The starting design is a 70-residue minibinder modelled against an IS110 family transposase from Nonomuraea, whose sequence here may cover just one domain. The binder lays a long first helix along a largely helical face of the target. A loop follows, and then a second helix that meets a neighboring part of the surface.

Target sequence: MIDACLRLRPSSVTDAEERTRRIRDLTSEVHAADAKLTELVEQPVGHLLQMRGIGVITAALCWVSWSGPGRFRNEAAFAALAGVSPIEASSGKHTRHRLNPFGDRALNRALHQIALTLERCDPETQNYLARRTSDGKTRREAIRRLKRFLARKIYRALEHPPPPAQAA

Starting design: QRREEFKEILKYLAKYFNLAYELAKSRKAFNKAQGLSDDDDDDENSFAARTSPSELREYFKDLLKMYERL

Structure prediction before any mutation:
Amino acid sequence: MIDACLRLRPSSVTDAEERTRRIRDLTSEVHAADAKLTELVEQPVGHLLQMRGIGVITAALCWVSWSGPGRFRNEAAFAALAGVSPIEASSGKHTRHRLNPFGDRALNRALHQIALTLERCDPETQNYLARRTSDGKTRREAIRRLKRFLARKIYRALEHPPPPAQAA
Amino acid sequence: QRREEFKEILKYLAKYFNLAYELAKSRKAFNKAQGLSDDDDDDENSFAARTSPSELREYFKDLLKMYERL
């Protein structure tokens, strides 16, 4: 059943004005949701936010995908959910559909976003990627290895949160 | 109360992604109406704009079921 914003039919010049106001309203709502998420994630994963390249949205996705201690037996299981496991990378085409299509996609994209942020702004990551490319790796291969490393770090941080030193 | 935190974060993640997806659509429609190229694949919104809200909501429903069973 279609409902929601029923009957809002632009009929004239106001179409451009409606689109402008919609963009402004949506931008405000996105910022408000981001602000609320920022508040909510501090308690469970504030320590993830301390890791360079991890923002509120990606931290929240990692946390909910992890779901809780003990859900994953080890980091390899978590990497498999993220679609960055070495075993799962053998062919690559439609492999995700057979294992965990929706889980693979969301967490994989979160790790990808973190990797892109690091590539853009972190000198150690930039040096790492340059070395891998000099060794004959494609950028895609280098990024995939970085994502696997990130998955490992994130999993360990989720399973073994640091003691509360200055958190409160 | 960890259950409430988990549910609340899922709720606002779903909301965020739905709004960001709609924002990307609205920007694309605005650019098209202005006669601008619609080939701007913006980096800031790429993650959310390419994530289907319906796929994400299905994923979050599965996560919530799993969490409540743990």
């Amino acid at each position: 059943m279609i409902d929601a914003c029923l009957r809002l039919r632009p009929s004239s010049v106001t179409d451009a004005e409606e689109r402008t106001r919609r963009i402004r309203d949506l931008t405000s709502e996105v910022h408000a949701a981001d602000a609320k998420l920022t508040e909510l994630v501090e308690q469970p994963v504030g320590h993830l936010l301390q890791m360079r390249g991890i923002g509120v949205i990606t931290a929240a996705l990692c946390w909910v995908s992890w779901s809780g201690p003990g859900r994953f037996r080890n980091e390899a299981a978590f990497a498999a959910l993220a679609g960055v496991s070495p075993i799962e990378a053998s062919s690559g085409k439609h492999t995700r559909h057979r294992l965990n299509p929706f889980g693979d996609r969301a967490l994989n994209r979160a790790l990808h976003q973190i990797a892109l942020t690091l590539e853009r702004c972190d000198p150690e990551t930039q040096n790492y990627l340059a070395r891998r490319t000099s060794d004959g790796k494609t950028r895609r291969e280098a990024i995939r290895r970085l994502k696997r490393f990130l998955a490992r770090k994130i999993y360990r941080a989720l399973e073994h949160p640091p003691p509360p030193a200055q958190a409160a | 109360q960890r259950r409430e935190e988990f549910k609340e974060i899922l709720k606002y993640l779903a909301k965020y992604f739905n709004l960001a997806y709609e924002l990307a659509k609205s920007r694309k429609a605005f650019n098209k109406a202005q006669g601008l190229s619609d080939d701007d694949d913006d980096d800031e919104n790429s993650f959310a704009a390419r994530t289907s809200p319906s796929e994400l909501r299905e994923y979050f429903k599965d996560l919530l079921k799993m969490y409540e069973r743990l």

On the first helix, the binder's Phe6, Ile9, Leu13, Tyr16 and Phe17 cover a hydrophobic stretch that includes the target's Leu37, Ile57, Leu61, Trp63 and Val64. Farther along, the binder's Glu22, Leu23 and Phe30 meet the target around Arg19, Arg22 and Ile23. The loop and second helix reach the target's Phe102, Arg105 and Arg109. Nothing here is measured: every structure is a prediction, and every verdict on binding is inferred from those structures. Each variant carries a few changes to the binder and is compared with the best design so far, initially the starting design.

The first variant, Leu13→Lys with Leu23→Tyr, is a much poorer predicted binder. It has no reliable placement on the target, so its contacts cannot be read. The original Leu13 nestles among the target's Leu37, Ala60, Leu61 and Val64, where burying a charge would probably be costly. Tyrosine may also be too bulky where Leu23 meets the target's Ile23 and Leu26.

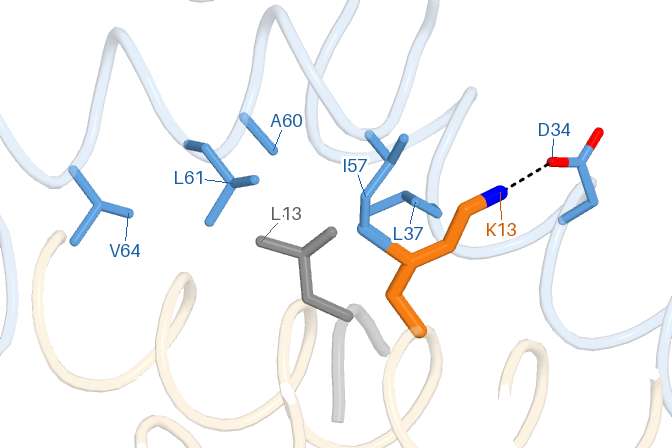
Leu13→Lys beside the target's Leu37, Ala60, Leu61 and Val64, with the old side chain gray, the new one orange and target residues blue. Each close-up shows one of several predicted models, with close polar atoms joined by dashes; the discussion ignores those that don't recur across predictions.

Tyr16→Ile, Asp43→Gln and Met66→Gln are together computed to be unfavorable. Tyr16 spans the target's Val30, Ala33, Asp34, Leu37 and Ile57, whereas the shorter isoleucine misses Val30 and Asp34. Gln66 only grazes the target's Arg71, which methionine rested against, and position 43 stays off the interface. Reduced coverage is a plausible cause.

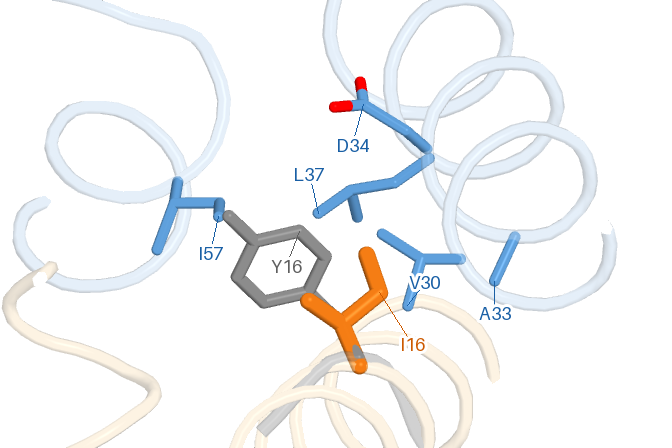
Tyr16→Ile with the target's Val30, Ala33, Asp34, Leu37 and Ile57.

Pairing Glu5→Asp with Tyr16→Lys also gives a poorer predicted binder. Lys16 forms a salt bridge with the target's Asp34 but gives up Ala33 and Leu37, while position 5 hardly touches the target in either form. The new charge pair apparently does not replace the broad surface of a ring.

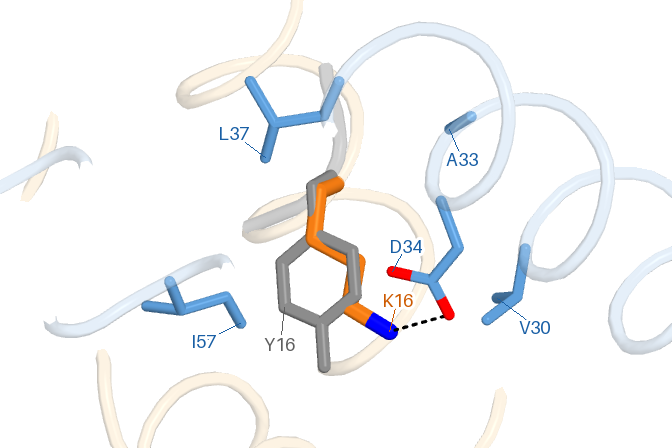
Tyr16→Lys among the target's Val30, Ala33, Asp34, Leu37 and Ile57.

With Phe30→Leu and Asp43→Pro, predicted binding is essentially unchanged. Leu30 keeps the ring's contacts with the target's Arg19 and Ile23 and adds Ala16, so this spot does not seem to need an aromatic side chain. The binder's loop residue 43 again makes no lasting contact.

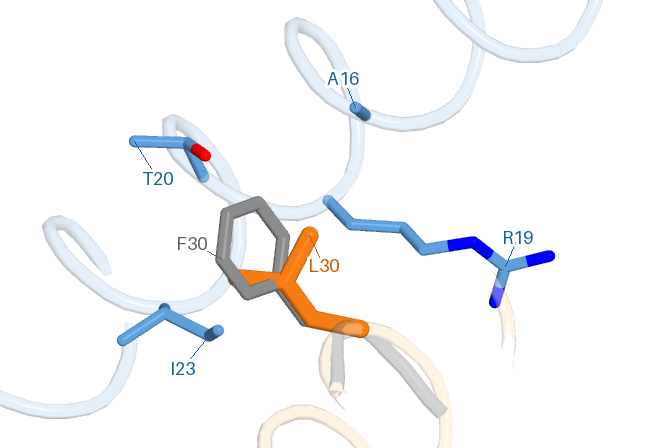
Phe30→Leu near the target's Ala16, Arg19 and Ile23.

The combination of Ala20→Pro, Arg27→Glu and Leu63→Ala is computed to be strongly unfavorable. The binder shifts on the target. Glu27 loses the contact arginine made with the target's Ile23, and Ala63 only brushes the surface where leucine lay against the target's Val64 and Ser65. Proline, which lacks a backbone NH, may also distort the first helix. Any of these could contribute.

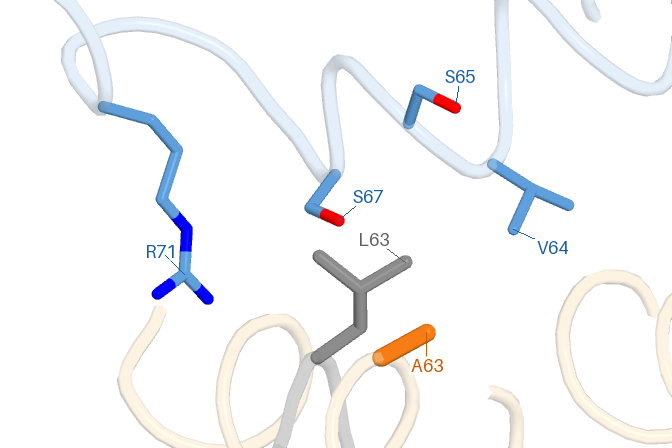
Leu63→Ala with the target's Val64, Ser65, Ser67 and Arg71.

A variant carrying Phe6→Leu, Tyr12→Arg and Arg27→Val is a far poorer predicted binder. No dependable pose emerges. In the starting design, Phe6 lies on the target's Trp63, Val64 and Ser67, Tyr12 on its Lys36, Leu37 and Leu40, and Arg27 on its Ile23. Arg12 might be repelled by that lysine, but the effects cannot be separated.

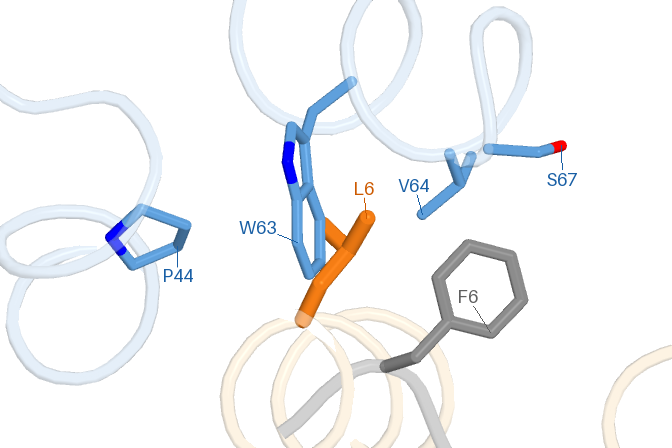
Phe6→Leu, laid onto the earlier design's pose, with the target's Pro44, Trp63, Val64 and Ser67.

Phe6→Tyr, Glu8→Met and Phe47→Tyr leave predicted binding about where it was. Tyr6 retains its packing and adds hydrogen bonds to the target's Ser67 and the backbone of Val64. Met8 touches the target's Leu40 as glutamate did, and Tyr47 trades the target's Leu61 for Gln113. Hydrogen bonds near an interface edge often gain little, since water can satisfy the same groups.

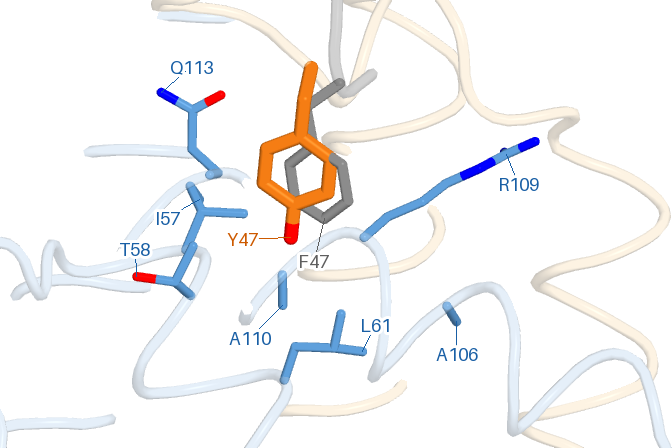
Phe47→Tyr with the target's Leu61, Arg109, Ala110 and Gln113.

The variant with Glu5→Asp, Ala29→Val and Arg50→Asn is computed to be neutral. Val29 settles against the target's Arg19, and the backbone of Asn50 hydrogen-bonds to the target's Arg109, both firmer contacts than before. Asp5 remains peripheral. Its tolerance here suggests that Lys16 was the costly partner in their earlier pairing.

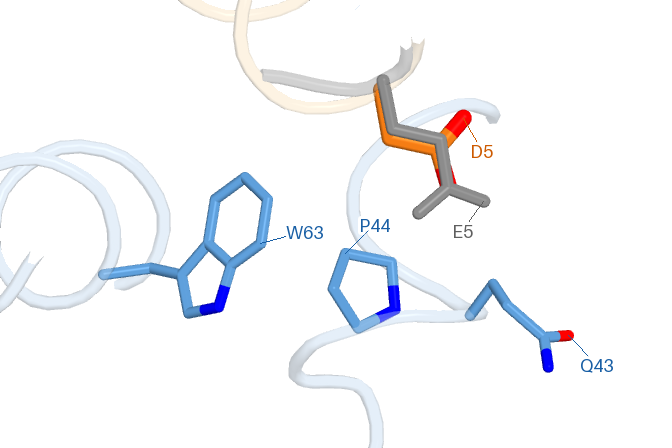
Glu5→Asp near the target's Gln43, Pro44 and Trp63.

Phe17→Leu with Glu55→Phe makes a poorer predicted binder. Phe17 rests on the target's Ile57 and Leu61, but leucine scarcely reaches Ile57. Phe55 finds the target's Phe102 at the price of the salt bridge to Arg105. Either the thinner packing or the lost charge pair could be responsible.

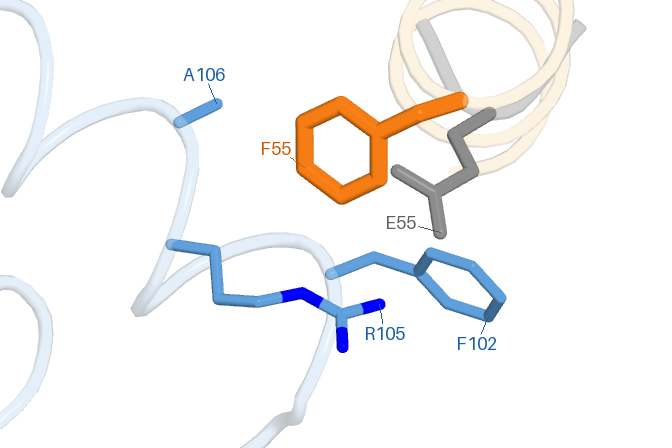
Glu55→Phe with the target's Phe102, Arg105 and Ala106.

Together, Leu23→Ile and Leu63→Glu are computed to be very unfavorable. The binder's new Ile23 keeps the target's Leu26 but exchanges the target's Ile23 for Val30. Glu63 leaves the target's Val64 and Ser65 altogether, and the nearby binder residue Met66 loses its contact too. A charge in place of leucine may loosen this end of the second helix, though the isoleucine could share the blame.

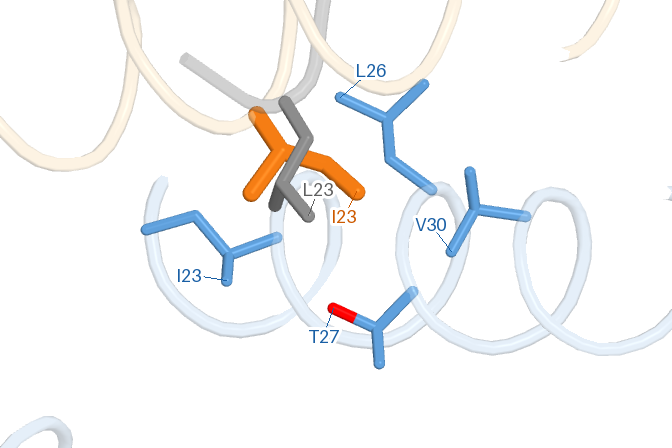
Leu23→Ile beside the target's Ile23, Leu26, Thr27 and Val30.

Leu13→Tyr and Glu55→Asp yield a much poorer predicted binder. Tyr13 touches only the target's Ile57, abandoning the pocket that leucine filled, and the binder's Phe6 and Phe17 lose packing as well. The ring is probably too large for that pocket. Meanwhile the shorter Asp55 no longer reaches the target's Arg105.

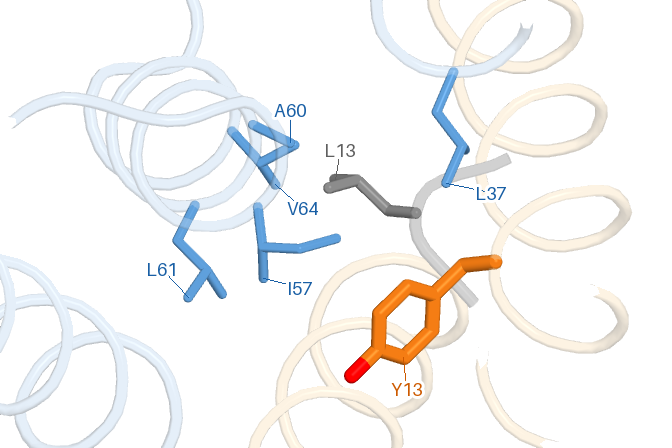
Leu13→Tyr among the target's Leu37, Ile57, Ala60, Leu61 and Val64.

Glu22→Asp with Phe47→Tyr makes no appreciable difference to predicted binding. Asp22 stays against the target's Leu26 but loses the salt bridge to its Arg22, suggesting that this pair is dispensable. Tyr47 keeps phenylalanine's contacts with the target's Leu61, Arg109 and Ala110.

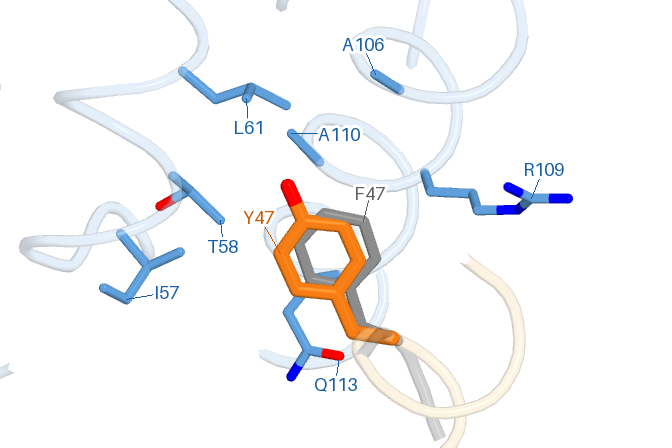
Phe47→Tyr beside the target's Leu61, Arg109 and Ala110.

The variant with Glu5→Ala and Leu19→Phe is a better predicted binder. The contacts do not readily explain why. Phe19 touches the target's Glu29 but not Val30, where leucine met both, and Ala5 only skims the target's Trp63. The binder's Arg2 gains a hydrogen bond to the backbone of the target's Ser67, while some packing elsewhere is lost. Alanine's preference for helices may help. Both changes are carried forward in what is now the best design so far.

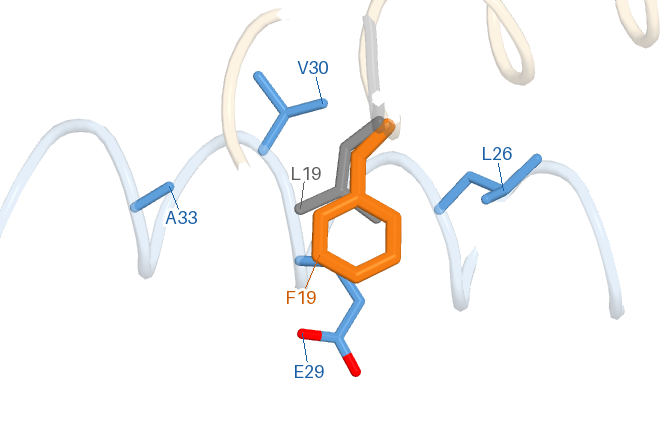
Leu19→Phe with the target's Leu26, Glu29, Val30 and Ala33.

On this new background, Leu23→Arg, Arg50→Gln and Lys65→Glu are computed to be neutral and are not kept. Arg23 lets go of the target's Ile23 but lies along Leu26, Thr27 and Val30 and hydrogen-bonds to Thr27. Its long aliphatic stem can apparently stand in for leucine. Gln50 preserves a backbone hydrogen bond to the target's Arg109, and position 65 makes no steady contact.

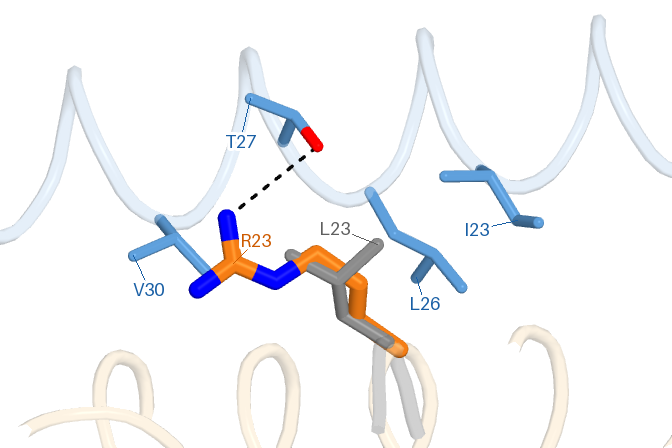
Leu23→Arg with the target's Ile23, Leu26, Thr27 and Val30.

Predicted binding also holds level with Phe6→Glu, Glu44→Pro and Pro53→Ala. Glu6 loses the target's Val64, yet still lies against Trp63 and hydrogen-bonds to Ser67. Tolerance of a charge suggests that position 6 belongs to the rim of the hydrophobic patch. Binder positions 44 and 53 have no steady target contact before or after.

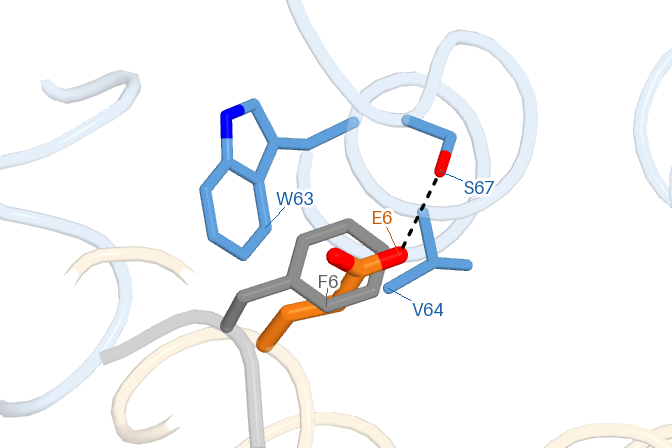
Phe6→Glu near the target's Trp63, Val64 and Ser67.

Ser26→Glu plus Arg50→Gln is neither a better nor a poorer predicted binder. Where serine hydrogen-bonded to the target's Arg22, Glu26 forms salt bridges with both Arg19 and Arg22. However, the binder's Glu22 loses its own bridge, and Gln50 loses the backbone hydrogen bond to the target's Arg109. The gains and losses may simply cancel.

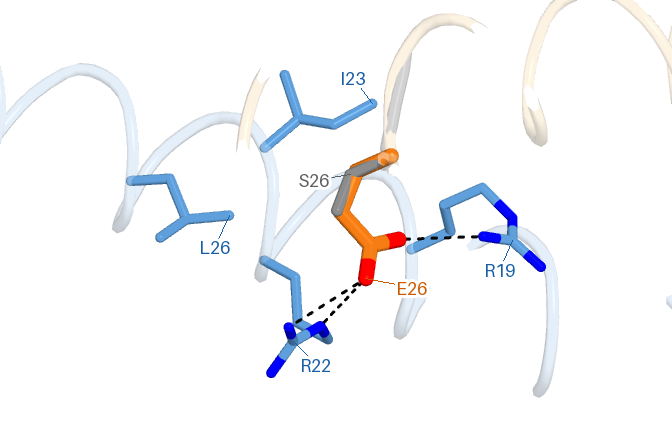
Ser26→Glu with the target's Arg19, Arg22, Ile23 and Leu26.

Leu23→Arg, Phe30→Tyr and Glu58→Asp are jointly computed to be favorable. Arg23 lies on the target's Leu26 and Thr27, and Tyr30 adds the target's Ala16 to the old ring's contacts. Glu58 hardly met the target, whereas Asp58 forms salt bridges with its Arg105 and Arg109. The binder's Phe47 moves onto the target's Ile57 and Thr58, and Arg50 comes near the like-charged target Arg120. Asp58 is an attractive explanation, since Arg23 and a contact with Ala16 each appeared in neutral variants, but it is not tested alone. All three changes join the best design so far.

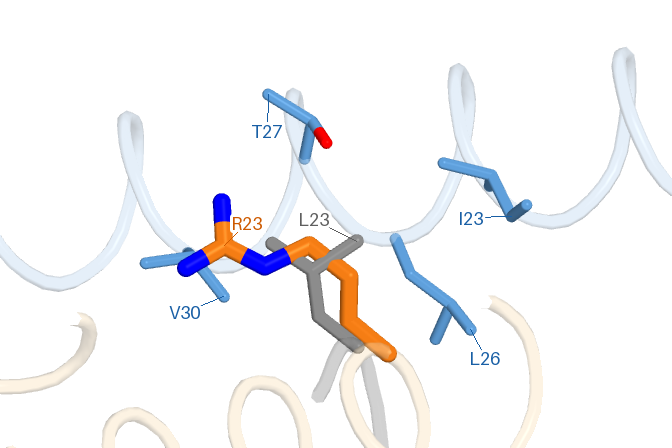
Leu23→Arg alongside the target's Leu26 and Thr27.

Adding Phe6→Glu, Leu63→Val and Lys65→Glu has little net effect on predicted binding. Glu6 again trades the target's Val64 for a hydrogen bond to Ser67. Val63 gives up the target's Phe102, which leucine touches on this background, while Glu65 gains a salt bridge with the target's Arg105. Position 63 seems able to take a smaller hydrophobic residue, at least in this company.

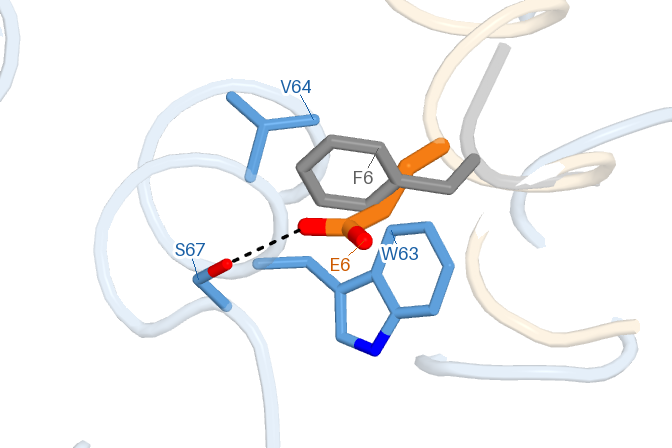
Phe6→Glu beside the target's Trp63, Val64 and Ser67.

Phe6→Leu with Tyr12→Asp is computed to be neutral. Leu6 keeps the target's Trp63 and Val64, and Asp12 keeps its Lys36, Leu37 and Leu40, so neither ring appears essential. Although the background differs, this points to Tyr12→Arg or Arg27→Val as the likelier trouble in the earlier variant containing Leu6.

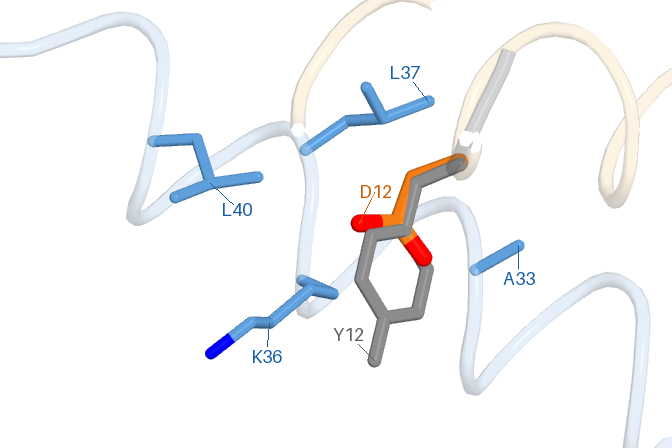
Tyr12→Asp with the target's Ala33, Lys36, Leu37 and Leu40.

The best design overall carries Glu5→Ala, Leu19→Phe, Leu23→Arg, Phe30→Tyr and Glu58→Asp. It is a better predicted binder than the starting design, and its interface is modelled with confidence.

Final design: QRREAFKEILKYLAKYFNFAYERAKSRKAYNKAQGLSDDDDDDENSFAARTSPSELRDYFKDLLKMYERL

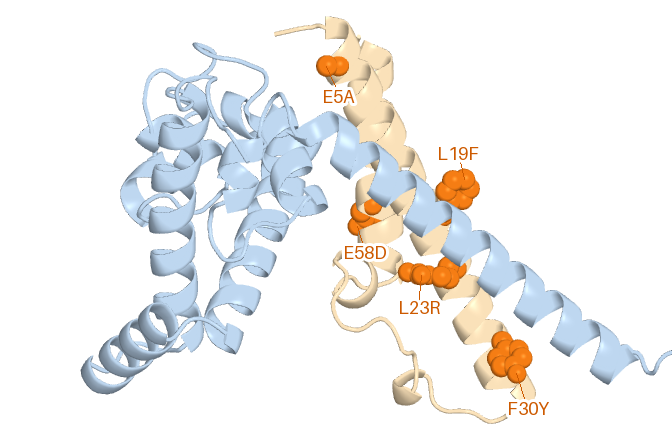
The whole final complex, with the target pale blue, the binder pale orange and the side chains that differ from the start as orange spheres.

For this target, the predictions favor a long helix whose hydrophobic side fits closely over the target's Leu37, Ile57, Ala60, Leu61 and Val64. At its center they favor leucine at binder position 13 and aromatic rings at 16 and 17, flanked by Ile9 and Leu10, which were never varied. Variants with a charge or a large ring at 13, or without the ring at 16 or 17, are all poorer predicted binders. Because changes always came in groups, these preferences are inferences.

On the second helix, the predictions favor acidic side chains facing the target's Arg105 and Arg109, as the binder's Asp58 and Asp62 do in the final design. They also favor keeping Glu55 and a hydrophobic residue at 63, rather than alanine or glutamate. Back on the first helix, they favor leucine or arginine at 23 over tyrosine or isoleucine, arginine at 27 and no proline at 20. Phe19 and Ala5 belong to a favorable pair, for reasons that remain unclear.

The edges are more forgiving. Binder position 6 accepts aromatic, aliphatic or acidic side chains, 12 accepts aspartate although arginine is suspect, 30 takes leucine or a ring, and 47 takes phenylalanine or tyrosine. Extra polar contacts at these margins bring little predicted gain on their own, and the predictions give no support to buying one at the expense of the central packing.